# Fitting a minibinder to a bacterial four-helix bundle

A helical surface that mixes aromatic, aliphatic and charged side chains poses a chemical problem: a binder must cover the greasy parts without stranding polar groups away from water. Here that surface belonged to a bacterial four-helix bundle protein, and the binder had 66 residues.

Target sequence: MKYEQLEVWQRSFSLSVRIYRLFSESRDFGFKDQICRSGLSVPSNIAEGMERESDREKARFLSIAKGSIGELKTQIMIAEEIQYISSNESSVLASECEQISKMLGSFIKTLRKKY

Starting binder: SEEEELLAKIEALLDKLEASSDPAERQKYFLQLGMAFRKLFMAIKRNGSDGGPELHKQMFRLAKIS

Folding the sequences together gives this model.
């Protein structure tokens, strides 16, 4: 469980770094700010959950992170539609969002079974 | 503050990464950066802050180097 939580954190952090890279030269400052902040919200809430001792609180913050990854996936789809990123890049990013979302869902389910 | 100390540590690690051309040395700095950012996110949440402009600056810098 601790190792798997660290892996999902590391993948979400790497995804966030990748978002910052993709939009580093964007002059659409509003969109850039929004998508970069949404990307950061995922590892931030996972880290919060990892710090909590209570399984209930862990599940709460991981649920927030899961919502954030869904929001980020939506923003990635919008970015493709308005041609800020290529369809290949969008596919890779969306697939990573889906995998992180599944990992978080599995952790939440496990934590809820314990109480 | 813990956030200021962690941001300073991140800046120092980014300086080292930027100066290094040895793949093994660079991998070490990437791992240390990941650990420092994770601690920073925990500190931000504990303090109820948002990391400020410095967090975003360091994220863009990491993105450019990687």
């Amino acid at each position: 469980m601790k190792y798997e939580q660290l892996e999902v954190w590391q993948r979400s952090f790497s995804l966030s770094v990748r978002i910052y890279r993709l939009f580093s030269e964007s002059r659409d400052f509003g969109f850039k700010d929004q998508i970069c902040r949404s990307g950061l919200s995922v590892p931030s809430n996972i880290a919060e959950g990892m710090e909590r001792e209570s399984d209930r609180e862990k599940a709460r913050f991981l649920s927030i992170a899961k919502g954030s990854i869904g929001e980020l996936k939506t923003q990635i789809m919008i970015a493709e539609e308005i041609q800020y990123i290529s369809s290949n890049e969008s596919s890779v990013l969306a697939s990573e969002c889906e995998q992180i979302s599944k990992m978080l869902g599995s952790f939440i389910k496990t934590l809820r079974k314990k109480y | 503050s813990e956030e200021e100390e962690l941001l300073a540590k991140i800046e120092a690690l980014l300086d080292k990464l930027e100066a290094s051309s040895d793949p093994a040395e660079r991998q070490k700095y990437f791992l240390q950066l990941g650990m420092a950012f994770r601690k920073l996110f925990m500190a931000i949440k504990r303090n109820g802050s948002d990391g400020g402009p410095e967090l975003h600056k360091q994220m863009f810098r990491l993105a450019k180097i990687s």

All structures and binding outcomes below were estimated by computation, and none was measured. Each mutant carried one or more swaps in the binder and was compared with the incumbent, the best design up to that point.

## Helices 2 and 3 across the target face

The first mutant combined Lys45 to Arg with Ala63 to Leu. Lys45 had touched the target's Ser44, Asn45 and Glu48, and Ala63 its Tyr20 and Arg21. Predicted binding was severely impaired. No reliable pose emerged; leucine may have crowded a snug site, but either swap could have been responsible.

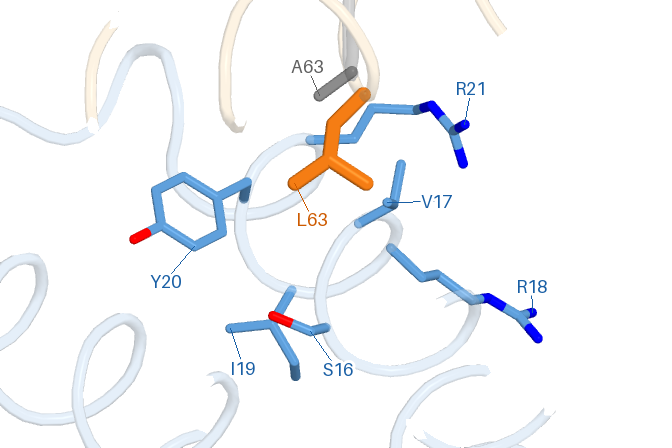
Ala63 to Leu, laid onto the incumbent's pose near target Tyr20 and Arg21, with the old side chain gray, the new orange and target residues blue. Dashes in these pictures mark polar contacts in a single prediction; the text counts only contacts that most of the models share.

Leu62 to Ile changed a helix 3 residue resting on target Phe13 and Val17. The modelled grip held about steady. Isoleucine kept both partners, suggesting some tolerance of hydrophobic shape, but the incumbent stayed.

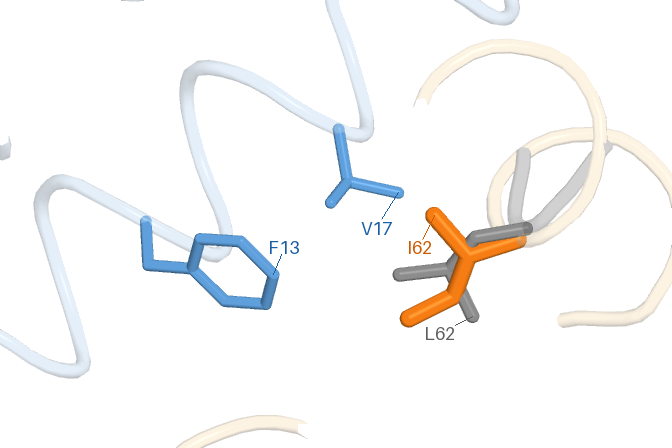
Leu62 to Ile beside target Phe13 and Val17.

Gly34 to Leu, Phe37 to Val and Met59 to Ile came together. Gly34 had grazed target Trp9 and Phe13, Phe37 had leaned on Phe13, and Met59 had nestled among Phe13, Ser16, Val17, Tyr20 and Leu40. The binder was predicted to hold far less firmly. Its placement became uncertain, so the damage could not be located, although all three swaps reshaped the packing around target Phe13.

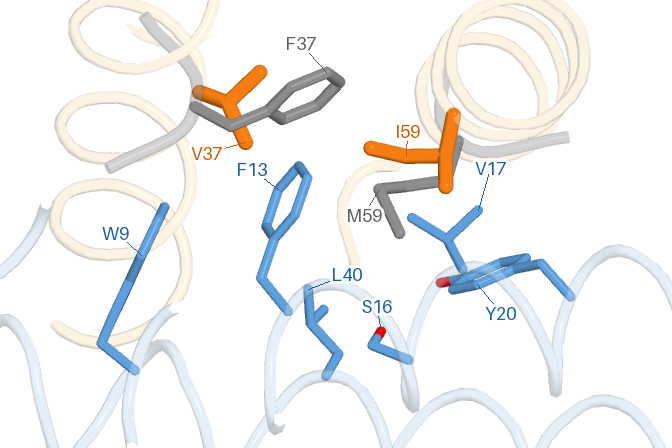
Met59 to Ile and Phe37 to Val around target Trp9, Phe13, Val17, Tyr20 and Leu40.

## Helix 3 around target Tyr20 and Leu40

Leu55 to Arg was paired with Phe60 to Leu. Leu55 had covered target Leu40, while Phe60 had spanned Tyr20, Ser24, Lys32 and Cys36. The pair greatly impaired computed binding and left no trustworthy pose. A charge against leucine and the loss of a broad ring were both plausible costs.

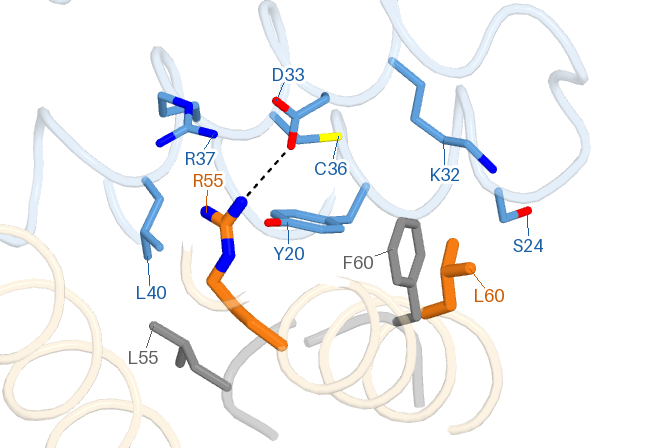
Phe60 to Leu and Leu55 to Arg near target Tyr20, Lys32, Cys36 and Leu40.

Phe60 to Ile altered that same ring position alone. The modelled association seemed to deteriorate. Isoleucine reached only target Tyr20, and a new salt bridge from binder Lys64 to target Glu25 did not compensate. The shorter side chain probably could not span the site.

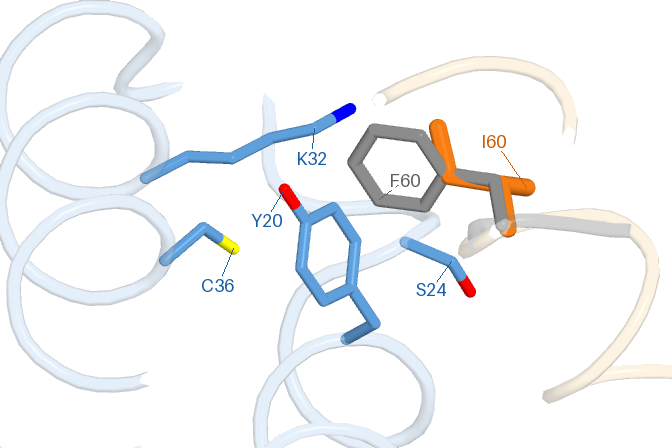
Phe60 to Ile with target Tyr20, Ser24, Lys32 and Cys36.

His56 to Trp accompanied Met59 to Thr. His56 had packed against and hydrogen-bonded to target Tyr20 and Arg37, beside the hydrophobic cluster around Met59. The change hurt predicted binding badly. With no dependable pose, crowding by tryptophan and a gap left by threonine remained guesses.

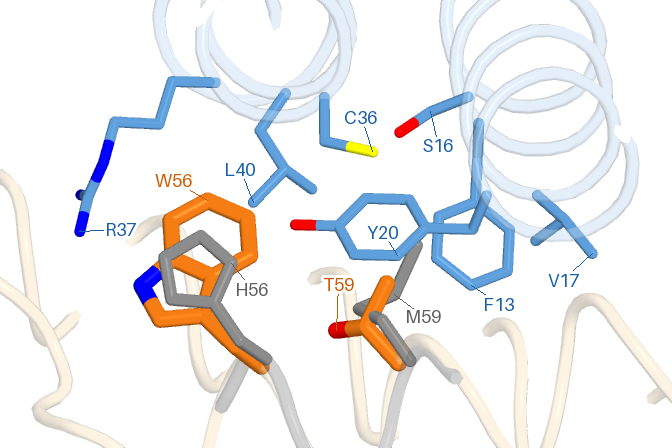
Met59 to Thr and His56 to Trp, laid onto the incumbent's pose near target Phe13, Tyr20, Arg37 and Leu40.

## Helix 2 along target Trp9 and Phe13

The next mutant carried Gln27 to Arg and Phe41 to Met. Gln27 had made no lasting contact, whereas Phe41 had touched target Trp9, Phe13, Leu40, Pro43 and Ser44. Predicted binding was greatly improved, and this became the incumbent. Arg27 also lacked a steady partner, and Met41 kept only Leu40 and Ser44. Binder Phe30 settled onto target Phe13 and Val17, while binder Lys45 and Arg46 lost target Glu48 and Glu51, respectively. Helix 2 may have seated better, but neither swap could be credited alone.

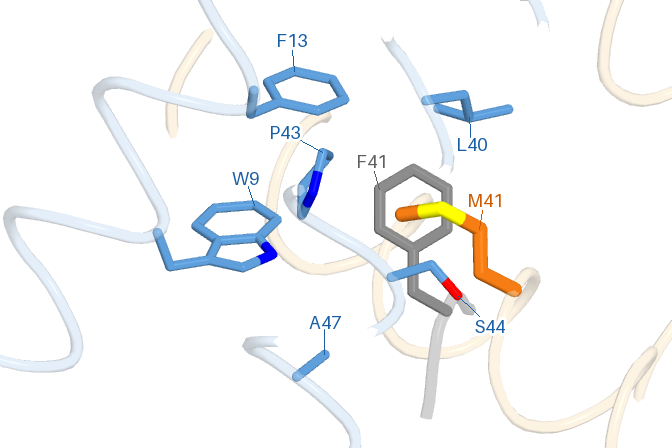
Phe41 to Met among target Trp9, Phe13, Leu40, Pro43 and Ser44.

Leu31 to Lys replaced a residue packed against target Gln10. The computed hold loosened. Lysine found no stable partner, perhaps because its charged tip preferred water.

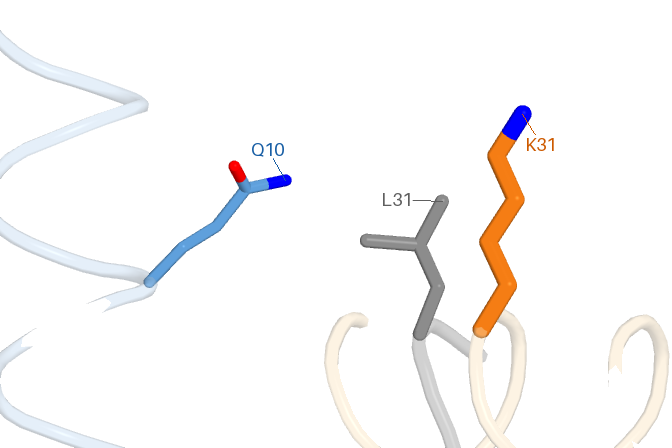
Leu31 to Lys beside target Gln10.

## The patch from target Phe13 to Cys36

Phe60 to Glu put an acid where the ring had met target Tyr20, Ser24, Lys32 and Cys36. The binder held far less firmly in the prediction. Glutamate kept Tyr20 and formed a salt bridge with Lys32, but binder Phe30 lost target Val17, and binder Met41 and Leu55 lost target Leu40. An ion pair apparently could not replace broad aromatic packing.

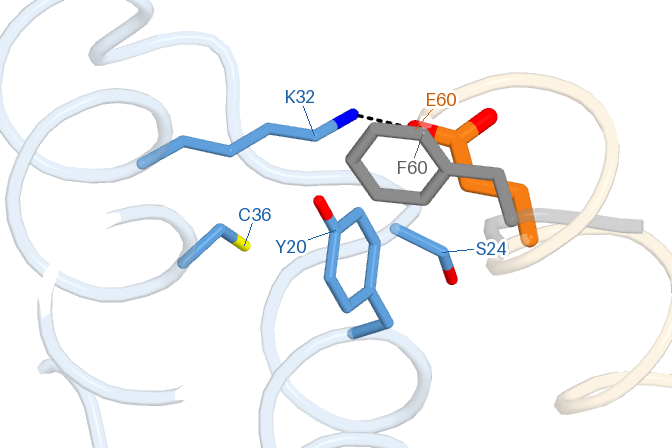
Phe60 to Glu with target Tyr20, Ser24, Lys32 and Cys36.

Phe30 to Leu, Gly34 to Ala and Ala63 to Val formed one mutant. Phe30 had covered target Phe13 and Val17, Gly34 had skimmed Trp9 and Phe13, and Ala63 had lain against Tyr20 and Arg21, with a backbone hydrogen bond to the latter. The trio sharply impaired predicted binding. The pose shifted: Leu30 met Trp9 and Phe13, the Ala34 backbone bonded to Ser44, and Val63 added Val17 but lost its hydrogen bond. Binder Arg38 and Met42 lost contacts too. Extra bulk at the small positions may have displaced the helices.

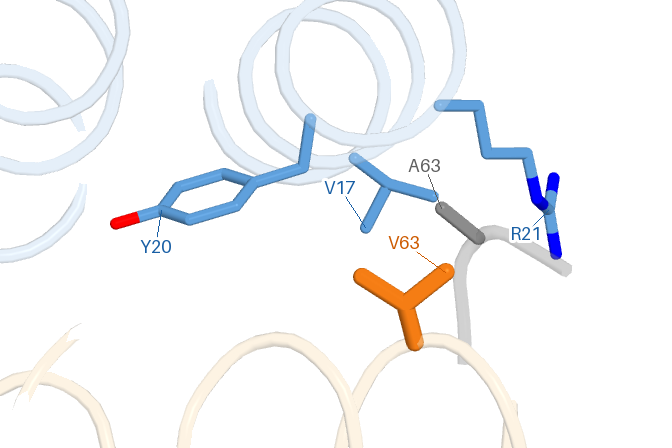
Ala63 to Val against target Val17, Tyr20 and Arg21.

Leu31 to Tyr, Met59 to Gln and Leu62 to Glu were combined next. Leu31 had touched target Gln10, and the other two had shared Phe13 and Val17. The modelled association seemed to deteriorate drastically. No convincing pose remained, possibly because polar groups now faced a greasy patch.

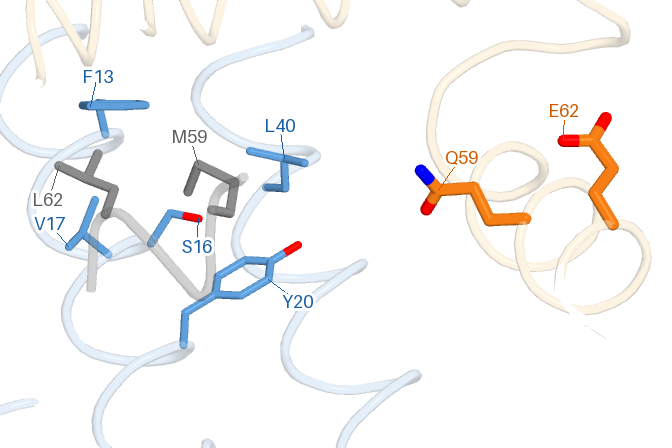
Met59 to Gln and Leu62 to Glu, laid onto the incumbent's pose near target Phe13, Val17, Tyr20 and Leu40.

Phe30 to Glu came with His56 to Thr. Phe30 had rested on target Phe13 and Val17, and His56 on Tyr20 and Arg37, hydrogen-bonding to Tyr20. This hurt computed binding severely. Glu30 had no lasting contact, Thr56 merely brushed Tyr20, and binder Phe60 lost target Cys36. Both swaps removed ring packing, so either could have explained the loss.

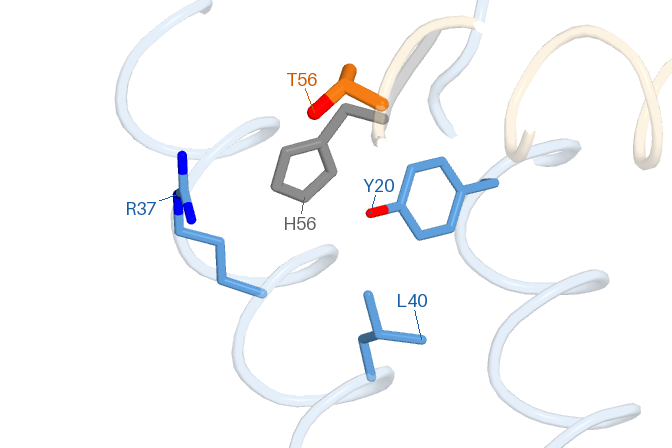
His56 to Thr near target Tyr20, Arg37 and Leu40.

## The edge around target Arg37, Ser44 and Glu48

Met42 to Asn changed a helix 2 residue lying across target Ala47, Glu48 and Glu51. Predicted binding was improved, giving a new incumbent. Asn42 only grazed Glu48, but binder Arg27 gained a hydrogen bond to target Gln10, and binder Met35 reached target Tyr3 and Glu4. Binder Phe37, Arg38 and Met41 each lost packing. The benefit may have come from helix 2 resettling, though the contacts gave no clear explanation.

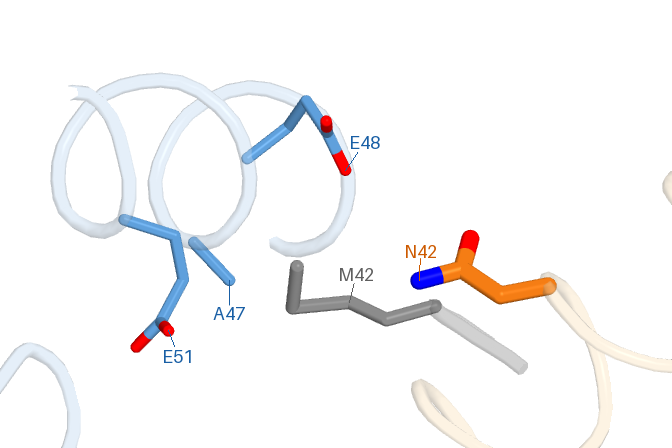
Met42 to Asn beside target Ala47, Glu48 and Glu51.

Arg38 to Ala, Met41 to Phe and Gly52 to Trp followed together. Arg38 had touched target Tyr3 and Ala47 and formed a salt bridge with Glu48; Met41 had touched Leu40, and Gly52 nothing consistently. The modelled hold tightened, and all three swaps were carried forward. Ala38 sat against Ser44, the restored Phe41 covered Arg37, Leu40, Ser41 and Ser44, and Trp52 lay on Arg37. Binder Asn42 now hydrogen-bonded to the backbone of target Ser44, and binder Met35 and Phe37 picked up target Trp9 and Phe13, respectively. Trimming the arginine may have made room for closer packing, although no swap was isolated.

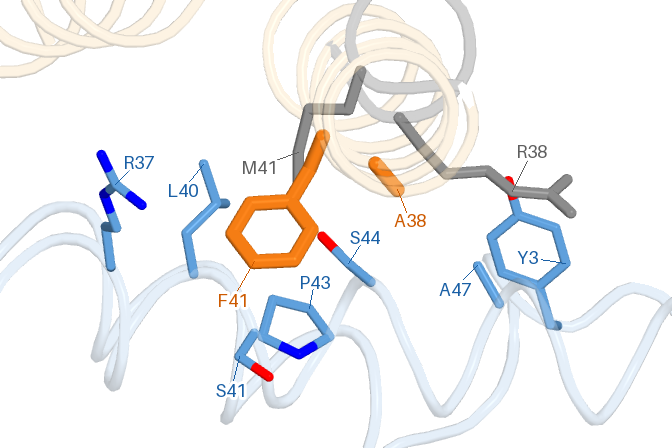
Arg38 to Ala and Met41 to Phe near target Tyr3, Arg37, Leu40, Ser44 and Ala47.

Asn42 to Met and Trp52 to Asp altered the residues meeting target Ser44 and Arg37, respectively. The binder was predicted to hold about as firmly, so the incumbent stayed. Met42 packed against Ser44, Asn45 and Glu48, and Asp52 formed a salt bridge with Arg37, as did binder Arg46 with target Glu48. This edge seemed to accept different chemistries, unless the swaps offset each other.

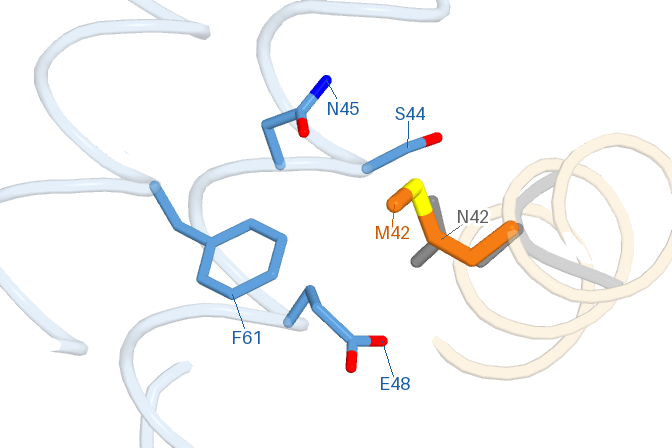
Asn42 to Met near target Ser44, Asn45 and Glu48.

## The end of helix 3

Lys64 to Asp reversed the charge of a residue with no steady target partner. Computed binding hardly moved, and the swap was not kept. Aspartate found no partner either, probably remaining in water.

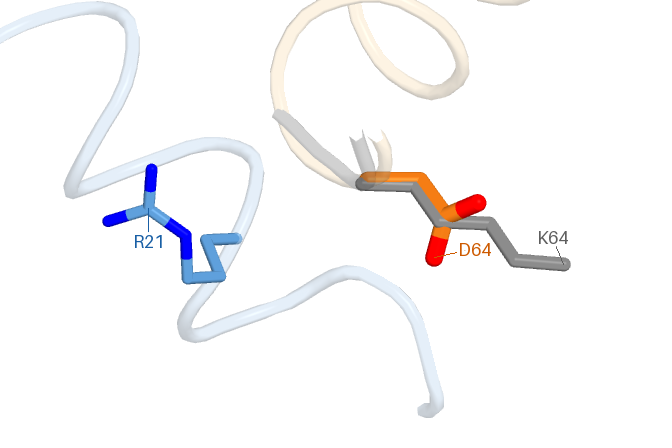
Lys64 to Asp near target Arg21.

## What this target wants

The best design differed from the start by Gln27 to Arg, Arg38 to Ala, Met42 to Asn and Gly52 to Trp. It had a confidently modelled interface and was predicted to bind far better.

Final binder: SEEEELLAKIEALLDKLEASSDPAERRKYFLQLGMAFAKLFNAIKRNGSDGWPELHKQMFRLAKIS

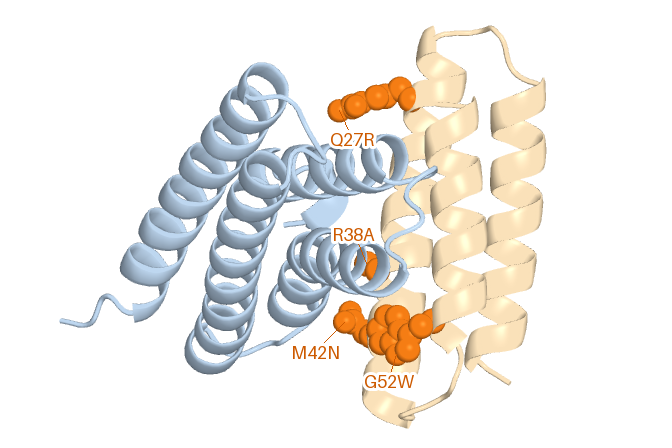
The whole final complex, with the target pale blue, the binder pale orange and side chains that differ from the start as orange spheres.

The predictions favored a hydrophobic center, with binder Phe30, Phe37, Met59 and Leu62 over target Phe13 and Val17, and Leu55 on target Leu40. Isoleucine also served at 62. Binder Phe60 had the clearest support, since neither isoleucine nor glutamate could replace it, and leucine was preferred to lysine at 31. Binder His56, hydrogen-bonding to target Tyr20 and Asp33, and the small Gly34 and Ala63 looked worth keeping, although they, like Met59, were changed only in combinations.

Toward the edges, the models favored a design with arginine at 27, alanine at 38 and phenylalanine at 41, while allowing either Asn42 with Trp52 or Met42 with Asp52, and either charge at 64. They argued against polar groups on the hydrophobic center, added bulk at the tight positions, and trading broad packing there for a salt bridge.